# Reading side-chain swaps in a nanobody against thymidylate kinase

The target is a thymidylate kinase from Chloroflexota, an enzyme that phosphorylates dTMP on the way to DNA synthesis. The site spans several helices, some strand residues and the neighbouring loops, and it mixes charged groups with aromatic and aliphatic surfaces.

Target sequence: MNKPASFFITFEGLDGCGKTLQSKRLHEYLKSADRKVLLLHEPGSTPLGEEISRLVKWHNTTDLSPITELFLFNASRAQLVQDTIKPALAEGSIVIVDRFTDSTLVYQGYGRGLDLELIRQVNDIALQGCQADLSILLDIPLEVANLRRKKTSDRFESEKSAFHRKLRAGYLELAENEPERWMVIDGTLEVDIITSIITEKVTLLLETTEE

Starting nanobody: QVQLQESGGGLVAAGGSLRLSCAASGNTEVIMFTGWYRQAPGKERELVASIDFLDSPAYADSVKGRFTISRDNAKNTVYLAMASLKPEDTAVYYCAAGEELPGYGRLSDPDAYDYWGQGTQVTVSS

Here is the predicted structure of the unmutated complex.
Amino acid sequence: MNKPASFFITFEGLDGCGKTLQSKRLHEYLKSADRKVLLLHEPGSTPLGEEISRLVKWHNTTDLSPITELFLFNASRAQLVQDTIKPALAEGSIVIVDRFTDSTLVYQGYGRGLDLELIRQVNDIALQGCQADLSILLDIPLEVANLRRKKTSDRFESEKSAFHRKLRAGYLELAENEPERWMVIDGTLEVDIITSIITEKVTLLLETTEE
Amino acid sequence: QVQLQESGGGLVAAGGSLRLSCAASGNTEVIMFTGWYRQAPGKERELVASIDFLDSPAYADSVKGRFTISRDNAKNTVYLAMASLKPEDTAVYYCAAGEELPGYGRLSDPDAYDYWGQGTQVTVSS
């Protein structure tokens, strides 16, 4: 009789890709299958992390340098790993995190221009030995992500489009460099189809791990 | 495909309380966070409170300690309980919802929200 195996899953992608909905659906699916599973979001999911999330995402915070963002995100992450992720994995739970270290590489690295090796070193400190077993990328073309932005000015749209192209390219490069950890899904597929792809893959991986 | 409807606004004396409701209908599964905005006459629209899909609340400094945001998933409704109201809280209050928490950009940016309600007037008399 094999022990229940812990499993660490992350969801990644551009805004508008549908990753949060899919992470919530996966969480509900695993709970309905009587699995111990947590759903977390970064930055956040601890009292400290929620204050950091407000600081970096609220309108009236100061302009944050890319280095400052890197440290704030990783401060939230270090607390989440210590208080929640590591203990949950140690007791055999499945952990799902909506955005994790790869978001920092993509946003602060590819997007904001920080040195990727610097980011990896800081991420490694925050990880405290935890690593995701599966990272799911919902990949969408920028034009699909922009459908709800029809109301923005052309100038504002142009600046955001260039930034988002860097982010998408960054995600695809990370996924290509670690194909065994990443699962890249066409995010333009119907929601229920994406859900089926994810639940089938996760179920297979959990069965393989527990054998 | 999502509709938001605010209720609970009205006239109240300074120091009083009100509770606003934002009822969501349609494809509500896609809502991952909800915010309450307000716009006073001649002022910019400002985010006052937000709550995400994990029930994590956040507040503007001007209302922290006086306002409480909460969510009832069974009713697809988000509430804003407002206590110790001041005349400067007088505004039209709008409910807004988004399908994805921003990875870059601000929750206070109205472009982060995909759906908006019609607004409800809150008037606090001195």
């Amino acid at each position: 009789m094999n022990k229940p195996a812990s499993f660490f899953i992350t969801f990644e992608g551009l805004d508008g890709c549908g990753k949060t909905l899919q992470s919530k659906r996966l969480h509900e699916y695993l709970k309905s299958a009587d699995r111990k599973v947590l759903l977390l979001h970064e930055p956040g999911s601890t009292p400290l992390g929620e204050e950091i999330s407000r600081l970096v995402k609220w309108h009236n915070t100061t302009d944050l340098s890319p280095i400052t963002e890197l440290f704030l995100f990783n401060a939230s992450r270090a607390q989440l790993v210590q208080d929640t992720i590591k203990p949950a994995l140690a007791e055999g739970s499945i952990v799902i995190v909506d955005r994790f270290t790869d978001s920092t590489l993509v946003y602060q690295g590819y997007g904001r221009g920080l040195d990727l090796e610097l980011i990896r070193q800081v991420n490694d400190i925050a990880l405290q030995g935890c690593q995701a077993d599966l990272s799911i990328l919902l990949d969408i073309p920028l034009e699909v992500a922009n459908l709800r932005r029809k109301k923005t000015s052309d100038r504002f749209e142009s600046e955001k489009s260039a930034f988002h192209r860097k982010l998408r390219a960054g995600y695809l490069e990370l996924a290509e460099n670690e194909p065994e950890r990443w699962m890249v899904i066409d995010g333009t597929l119907e929601v229920d189809i994406i859900t089926s792809i994810i639940t089938e893959k996760v179920t297979l991986l959990l069965e393989t791990t527990e054998e | 495909q999502v509709q938001l409807q605010e209720s609970g606004g009205g006239l109240v004396a300074a120091g009083g309380s009100l509770r606003l409701s934002c009822a969501a209908s349609g494809n509500t599964e896609v809502i991952m966070f909800t915010g309450w905005y307000r716009q006073a006459p001649g002022k910019e629209r400002e985010l006052v409170a937000s709550i995400d899909f994990l029930d994590s609340p956040a507040y503007a400094d001007s209302v922290k300690g006086r306002f409480t945001i909460s969510r009832d998933n069974a009713k697809n409704t988000v509430y804003l309980a407002m206590a110790s109201l001041k005349p400067e809280d007088t505004a039209v209050y709008y409910c807004a919802a988004g399908e994805e928490l921003p990875g870059y950009g601000r929750l206070s940016d109205p472009d982060a929200y995909d759906y908006w309600g019609q607004g409800t007037q809150v008037t606090v008399s001195s």

Residues are numbered sequentially along each chain, without an antibody numbering scheme. At the start, the binder's CDR1 lies against the target helix bearing L21 and R25, its CDR2 meets target L39 to H41 and E50, and its CDR3 reaches target D15, K57 and Y107.

All structures and binding changes here are computed predictions, and none has been measured. Each trial makes one swap in the incumbent, the best design so far, and is judged against it.

## L101G

In CDR3, binder L101 rests against target H41. What happens when glycine takes its place?

Predicted binding is weaker, so leucine stays. G101 has no lasting contact, and neighbouring P102 loses its backbone hydrogen bond to target K57. Removing the side chain probably costs packing and loosens the loop.

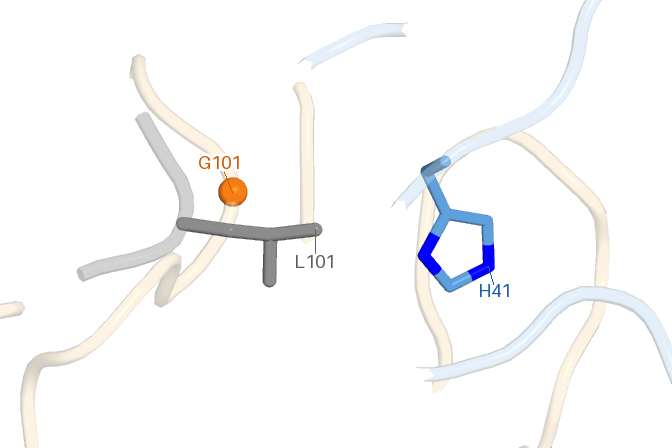
L101G beside target H41, with the old side chain in gray, the new one in orange and target residues in blue. The close-ups each come from a single predicted structure, whose polar contacts are dashed; only those that persist from model to model count as bonds in the text.

## Y104H

Binder Y104, also in CDR3, lies against target Y107, R112 and F163. How does histidine compare?

Predicted binding is about the same, and the incumbent stands. H104 touches target F73 and Y107 and hydrogen bonds to Q108, so the new contacts may offset those given up.

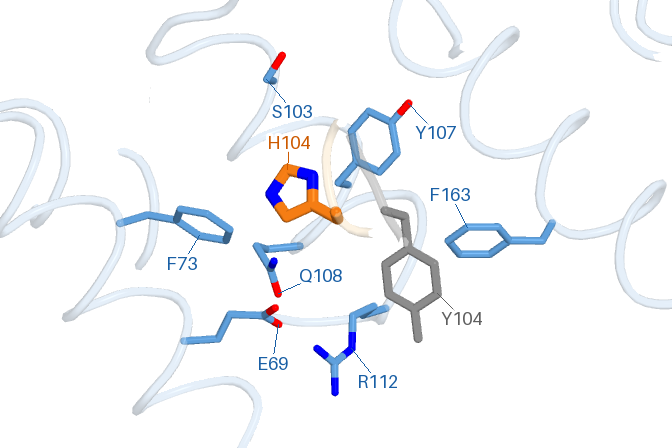
Y104H among target F73, Y107, Q108, R112 and F163.

## D111S

The binder's CDR3 residue D111 has no stable contact with the target. What does trading its charge for serine do?

The swap leaves predicted binding essentially unchanged and is not kept. S111 only grazes target K151, which suggests a position at the margin of the interface.

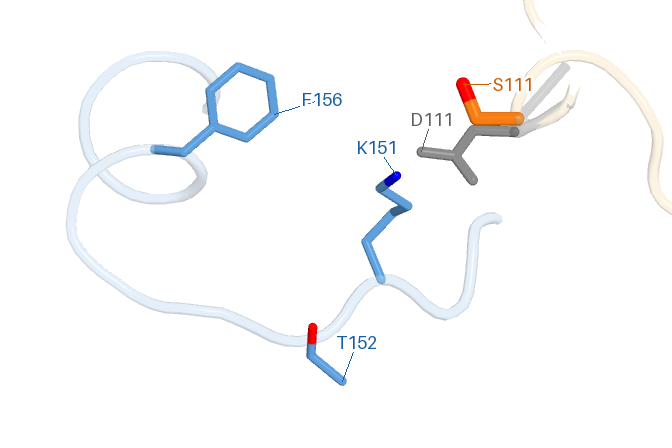
D111S near target K151, T152 and F156.

## L101H

What if binder L101, which touches target H41, becomes histidine?

The result is weaker predicted binding, and leucine remains. H101 still meets target H41, so the contacts do not explain the drop. Taken with the glycine result, it suggests that leucine's shape or nonpolar character matters.

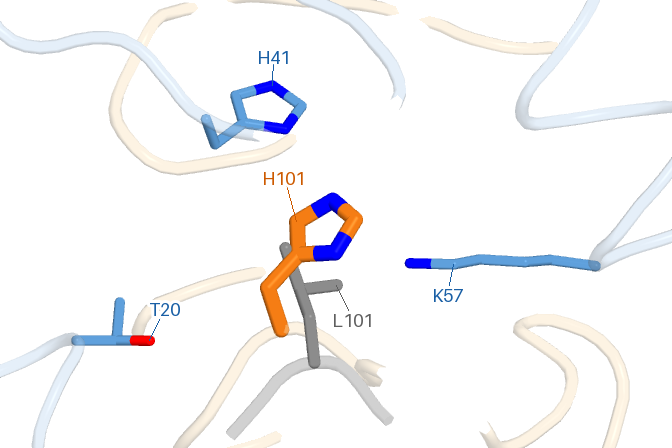
L101H with target T20, H41 and K57.

## R106Y

Binder R106 in CDR3 leans on target K57. How does tyrosine fare there?

Predicted binding is stronger, and R106Y enters the incumbent. Y106 spreads across target K57, H59 and N60. The ring probably offers this loop a broader surface, while the swap also removes a positive charge from beside a lysine.

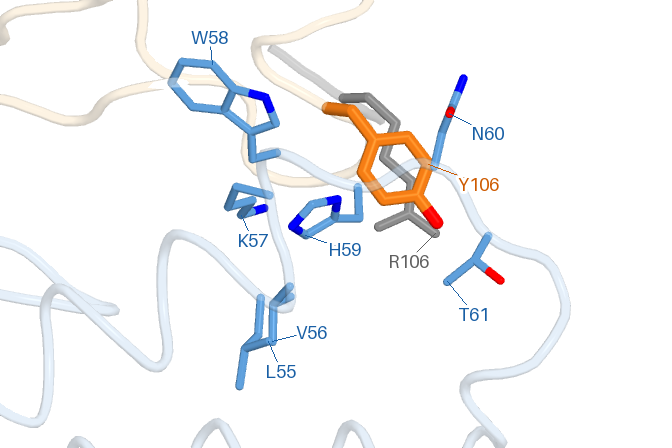
R106Y along target K57, W58, H59 and N60.

## S56R

In CDR2, binder S56 touches target E50 and hydrogen bonds to it. What follows from putting arginine here?

Predicted binding becomes much weaker, and the swap is dropped. R56 forms a salt bridge with target E50, hydrogen bonds to S45 and touches H41, but binder L54 loses its hold on target L40 and H41. The new polar contacts may not repay that lost packing and the cost of taking a charge out of water.

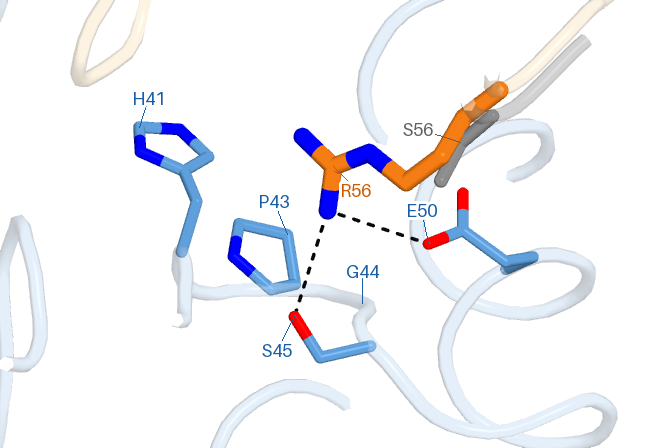
S56R with target H41, S45 and E50.

## G105S

Binder G105 in CDR3 just brushes target K57. What is the effect of giving it a serine side chain?

Glycine stays, because predicted binding is weaker with serine. S105 hydrogen bonds to target D15, but binder Y106 loses contact with target N60, and binder S108 shifts its hydrogen bond from target W58 to H59. Glycine may allow a loop shape that suits these neighbours.

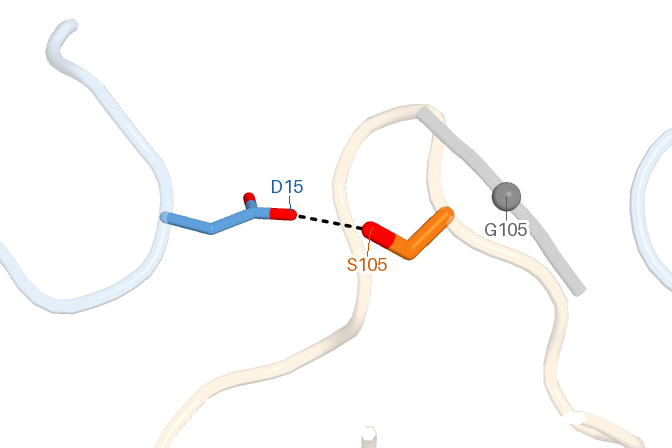
G105S beside target D15.

## Y104M

In the incumbent, binder Y104 contacts target Y107 and R112, with a hydrogen bond to the latter. How does flexible, nonpolar methionine compare?

There is little change in predicted binding, and tyrosine is retained. M104 fits against target Y107, R112 and F163. With histidine also tolerated, this spot seems to accept several fairly large side chains.

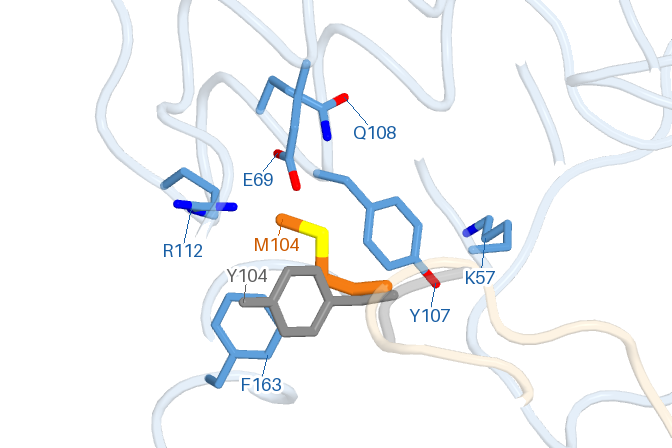
Y104M among target Y107, R112 and F163.

## S108Y

Binder S108 in CDR3 hydrogen bonds to the backbone of target W58. What happens with tyrosine in its place?

Predicted binding is far weaker, so serine remains. Y108 lies against target W58 without that hydrogen bond, binder Y106 loses target H59 and N60, and binder G103 loses its backbone bond to target K57. The bulky ring probably unseats this stretch of CDR3.

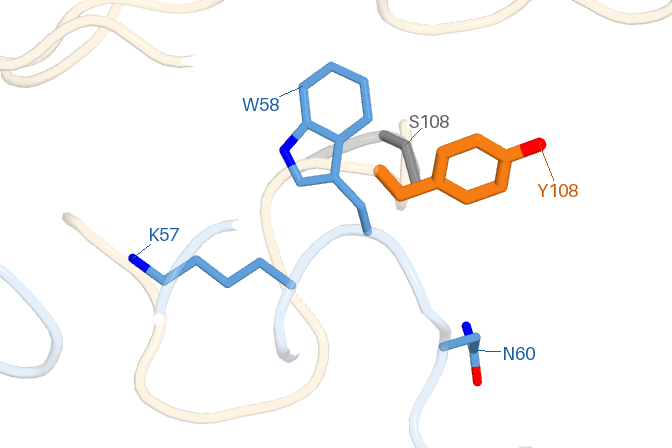
S108Y with target K57, W58 and N60.

## D111S alongside Y106

With Y106 now in the binder, D111 lightly touches target T152. What does serine do in this setting?

Once again predicted binding holds about level, and the swap is set aside. S111 only skims target K151 and T152, consistent with a position that contributes little.

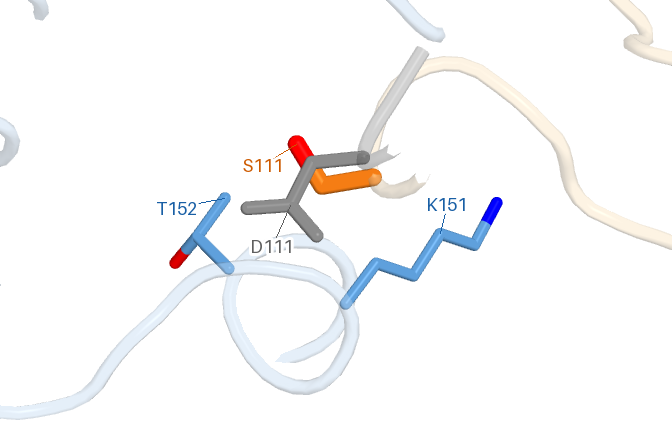
D111S near target K151 and T152.

## G103M

Binder G103 in CDR3 hydrogen bonds through its backbone to target D15 and K57. What comes of adding a methionine side chain?

The swap gives stronger predicted binding and is carried forward. M103 keeps both backbone bonds and adds packing against target R99 and Y107. Nearby contacts rearrange, with binder Y104 gaining target E69 and binder L101 leaving target H41. Methionine likely fills space that glycine leaves empty.

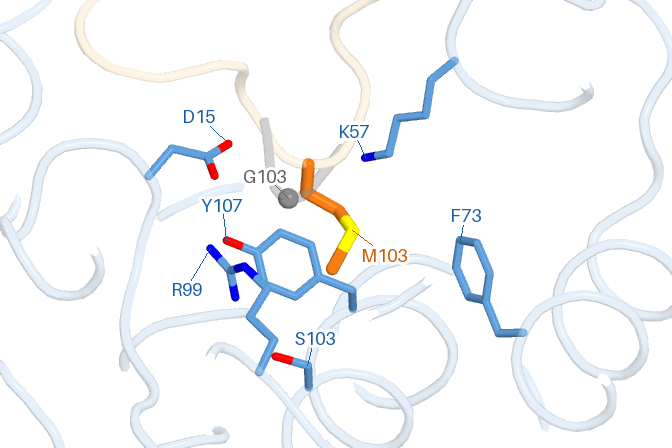
G103M among target D15, K57, R99 and Y107.

## P102I

Next door, binder P102 sits against target D15. How does the design respond to isoleucine?

Predicted binding is much weaker, and proline is kept. I102 still touches target D15 and gains a backbone bond to K57, but binder M103 and S108 lose backbone bonds to target K57 and W58, respectively. Proline's rigid ring may hold the loop in register.

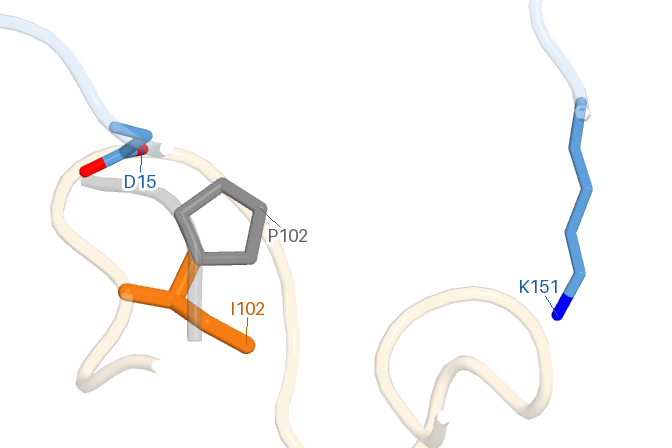
P102I with target D15 and K151.

## S56W

Binder S56 still touches target E50 and hydrogen bonds to it. What does tryptophan do at this CDR2 position?

With tryptophan, predicted binding is stronger, and S56W joins the incumbent. W56 gives up the hydrogen bond and covers target S45, T46, P47 and E50. Since arginine is also large, size alone cannot explain the two results. This patch appears to prefer a broad, uncharged ring.

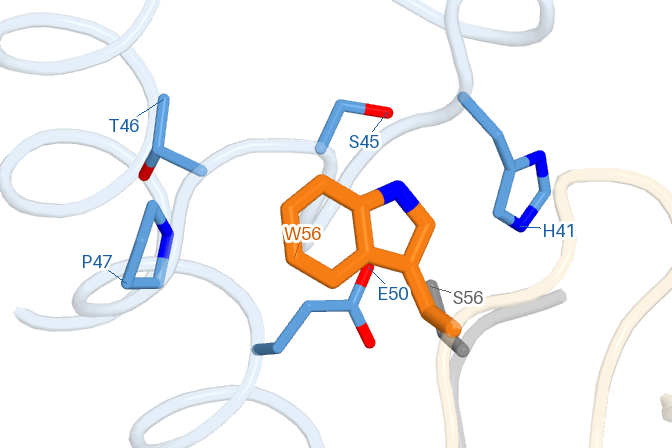
S56W with target S45, T46, P47 and E50.

## I31E

In CDR1, binder I31 makes only glancing contact with target K24. What if it becomes glutamate?

Predicted binding turns far weaker, so isoleucine stays. E31 forms a salt bridge with target K24, but binder M32 loses target T20 and L21, and binder F53 loses target L39. The charge pair is probably worth less than the packing it disturbs.

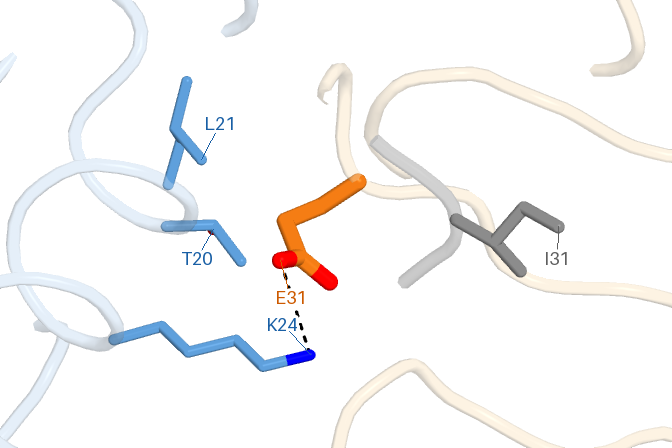
I31E near target T20, L21 and K24.

## L54V

Binder L54 in CDR2 lies along the target strand at L39, L40 and H41. How does the shorter valine fare?

Valine makes predicted binding weaker and is not adopted. V54 reaches only target L39, suggesting that a nonpolar side chain also needs enough length to cover the strand.

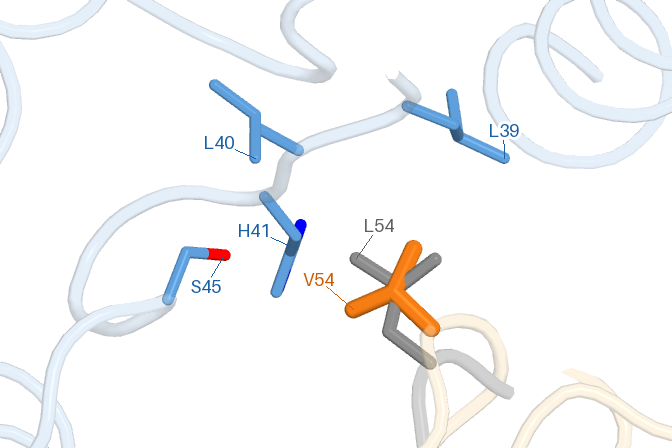
L54V beside target L39, L40 and H41.

## Y59S

Binder Y59 in CDR2 makes a backbone hydrogen bond to target R54. What happens when serine replaces it?

Predicted binding hardly moves, and the incumbent keeps tyrosine. S59 makes the same bond, which probably explains the tolerance, since a backbone contact need not depend on the ring.

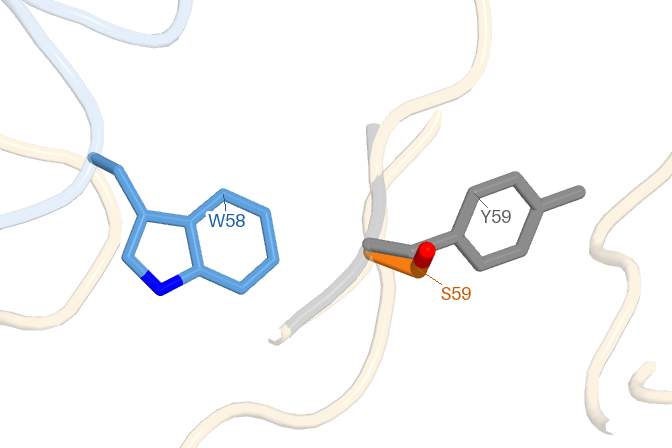
Y59S near target W58.

## E100D

Binder E100 in CDR3 hydrogen bonds to the backbone of target G16 and sits near the similarly charged D15. What does shortening it to aspartate do?

Predicted binding is weaker, and glutamate remains. D100 keeps the bond to target G16 and no longer sits close to the charge of D15, so the contacts offer no clear reason. Glutamate's extra reach may give better geometry.

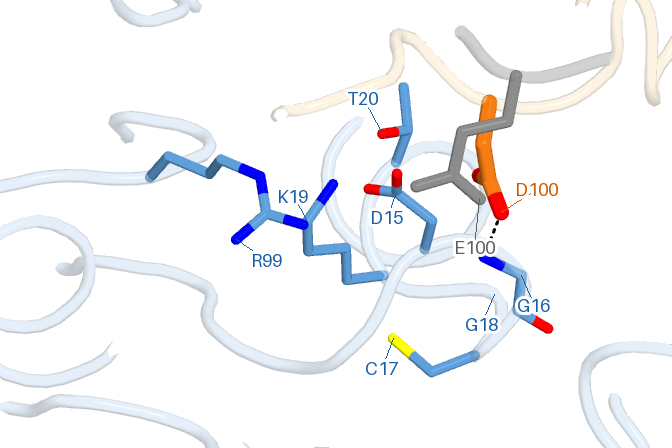
E100D beside the target stretch from D15 to T20.

## L54K

What if binder L54, spanning target L39, L40 and H41, becomes the longer, charged lysine?

The swap yields weaker predicted binding, and leucine stays. K54 scarcely reaches target L39, and binder F53 loses target H41. Together with valine, this suggests that the strand favors both reach and nonpolar character.

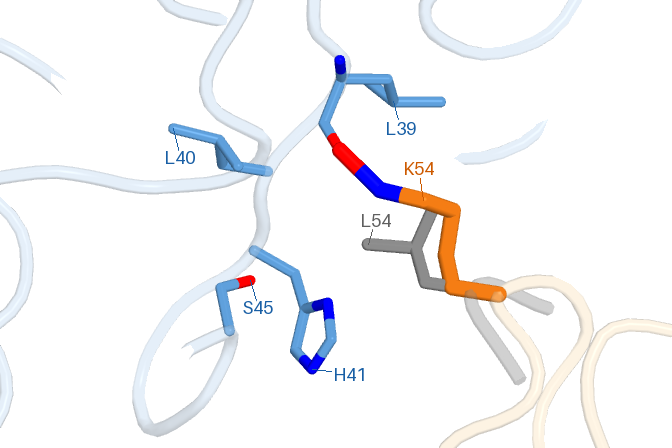
L54K beside target L39, L40 and H41.

## The resulting design and what the target wants

The best design carries R106Y, G103M and S56W, and its predicted binding is much stronger than that of the starting nanobody. Its interface is modelled with confidence.

Final nanobody: QVQLQESGGGLVAAGGSLRLSCAASGNTEVIMFTGWYRQAPGKERELVASIDFLDWPAYADSVKGRFTISRDNAKNTVYLAMASLKPEDTAVYYCAAGEELPMYGYLSDPDAYDYWGQGTQVTVSS

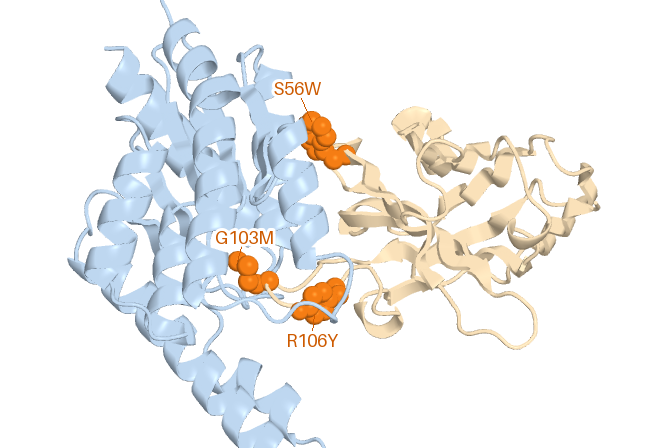
The whole final complex, with the target in pale blue, the binder in pale orange and the side chains that differ from the start as orange spheres.

The predictions favor added uncharged packing at three binder positions: a broad aromatic at 56 against target S45 to P47 and E50, methionine at 103 against target F73, R99 and Y107, and tyrosine at 106 across target K57, H59 and N60.

They also favor keeping the binder residues around these contacts. In CDR2, L54 covers the target strand beside F53. In CDR3, E100, L101, P102, G105 and S108 each outperform the replacements tried, perhaps by preserving the loop's shape and hydrogen bonds. Binder positions 59, 104 and 111 tolerate the swaps tested.

The changes to avoid, by these predictions, are shortening or charging binder position 54, crowding 108, and adding salt bridges from 31 or 56 at the expense of nearby packing. On this target, a new contact has to be weighed against what its neighbours lose.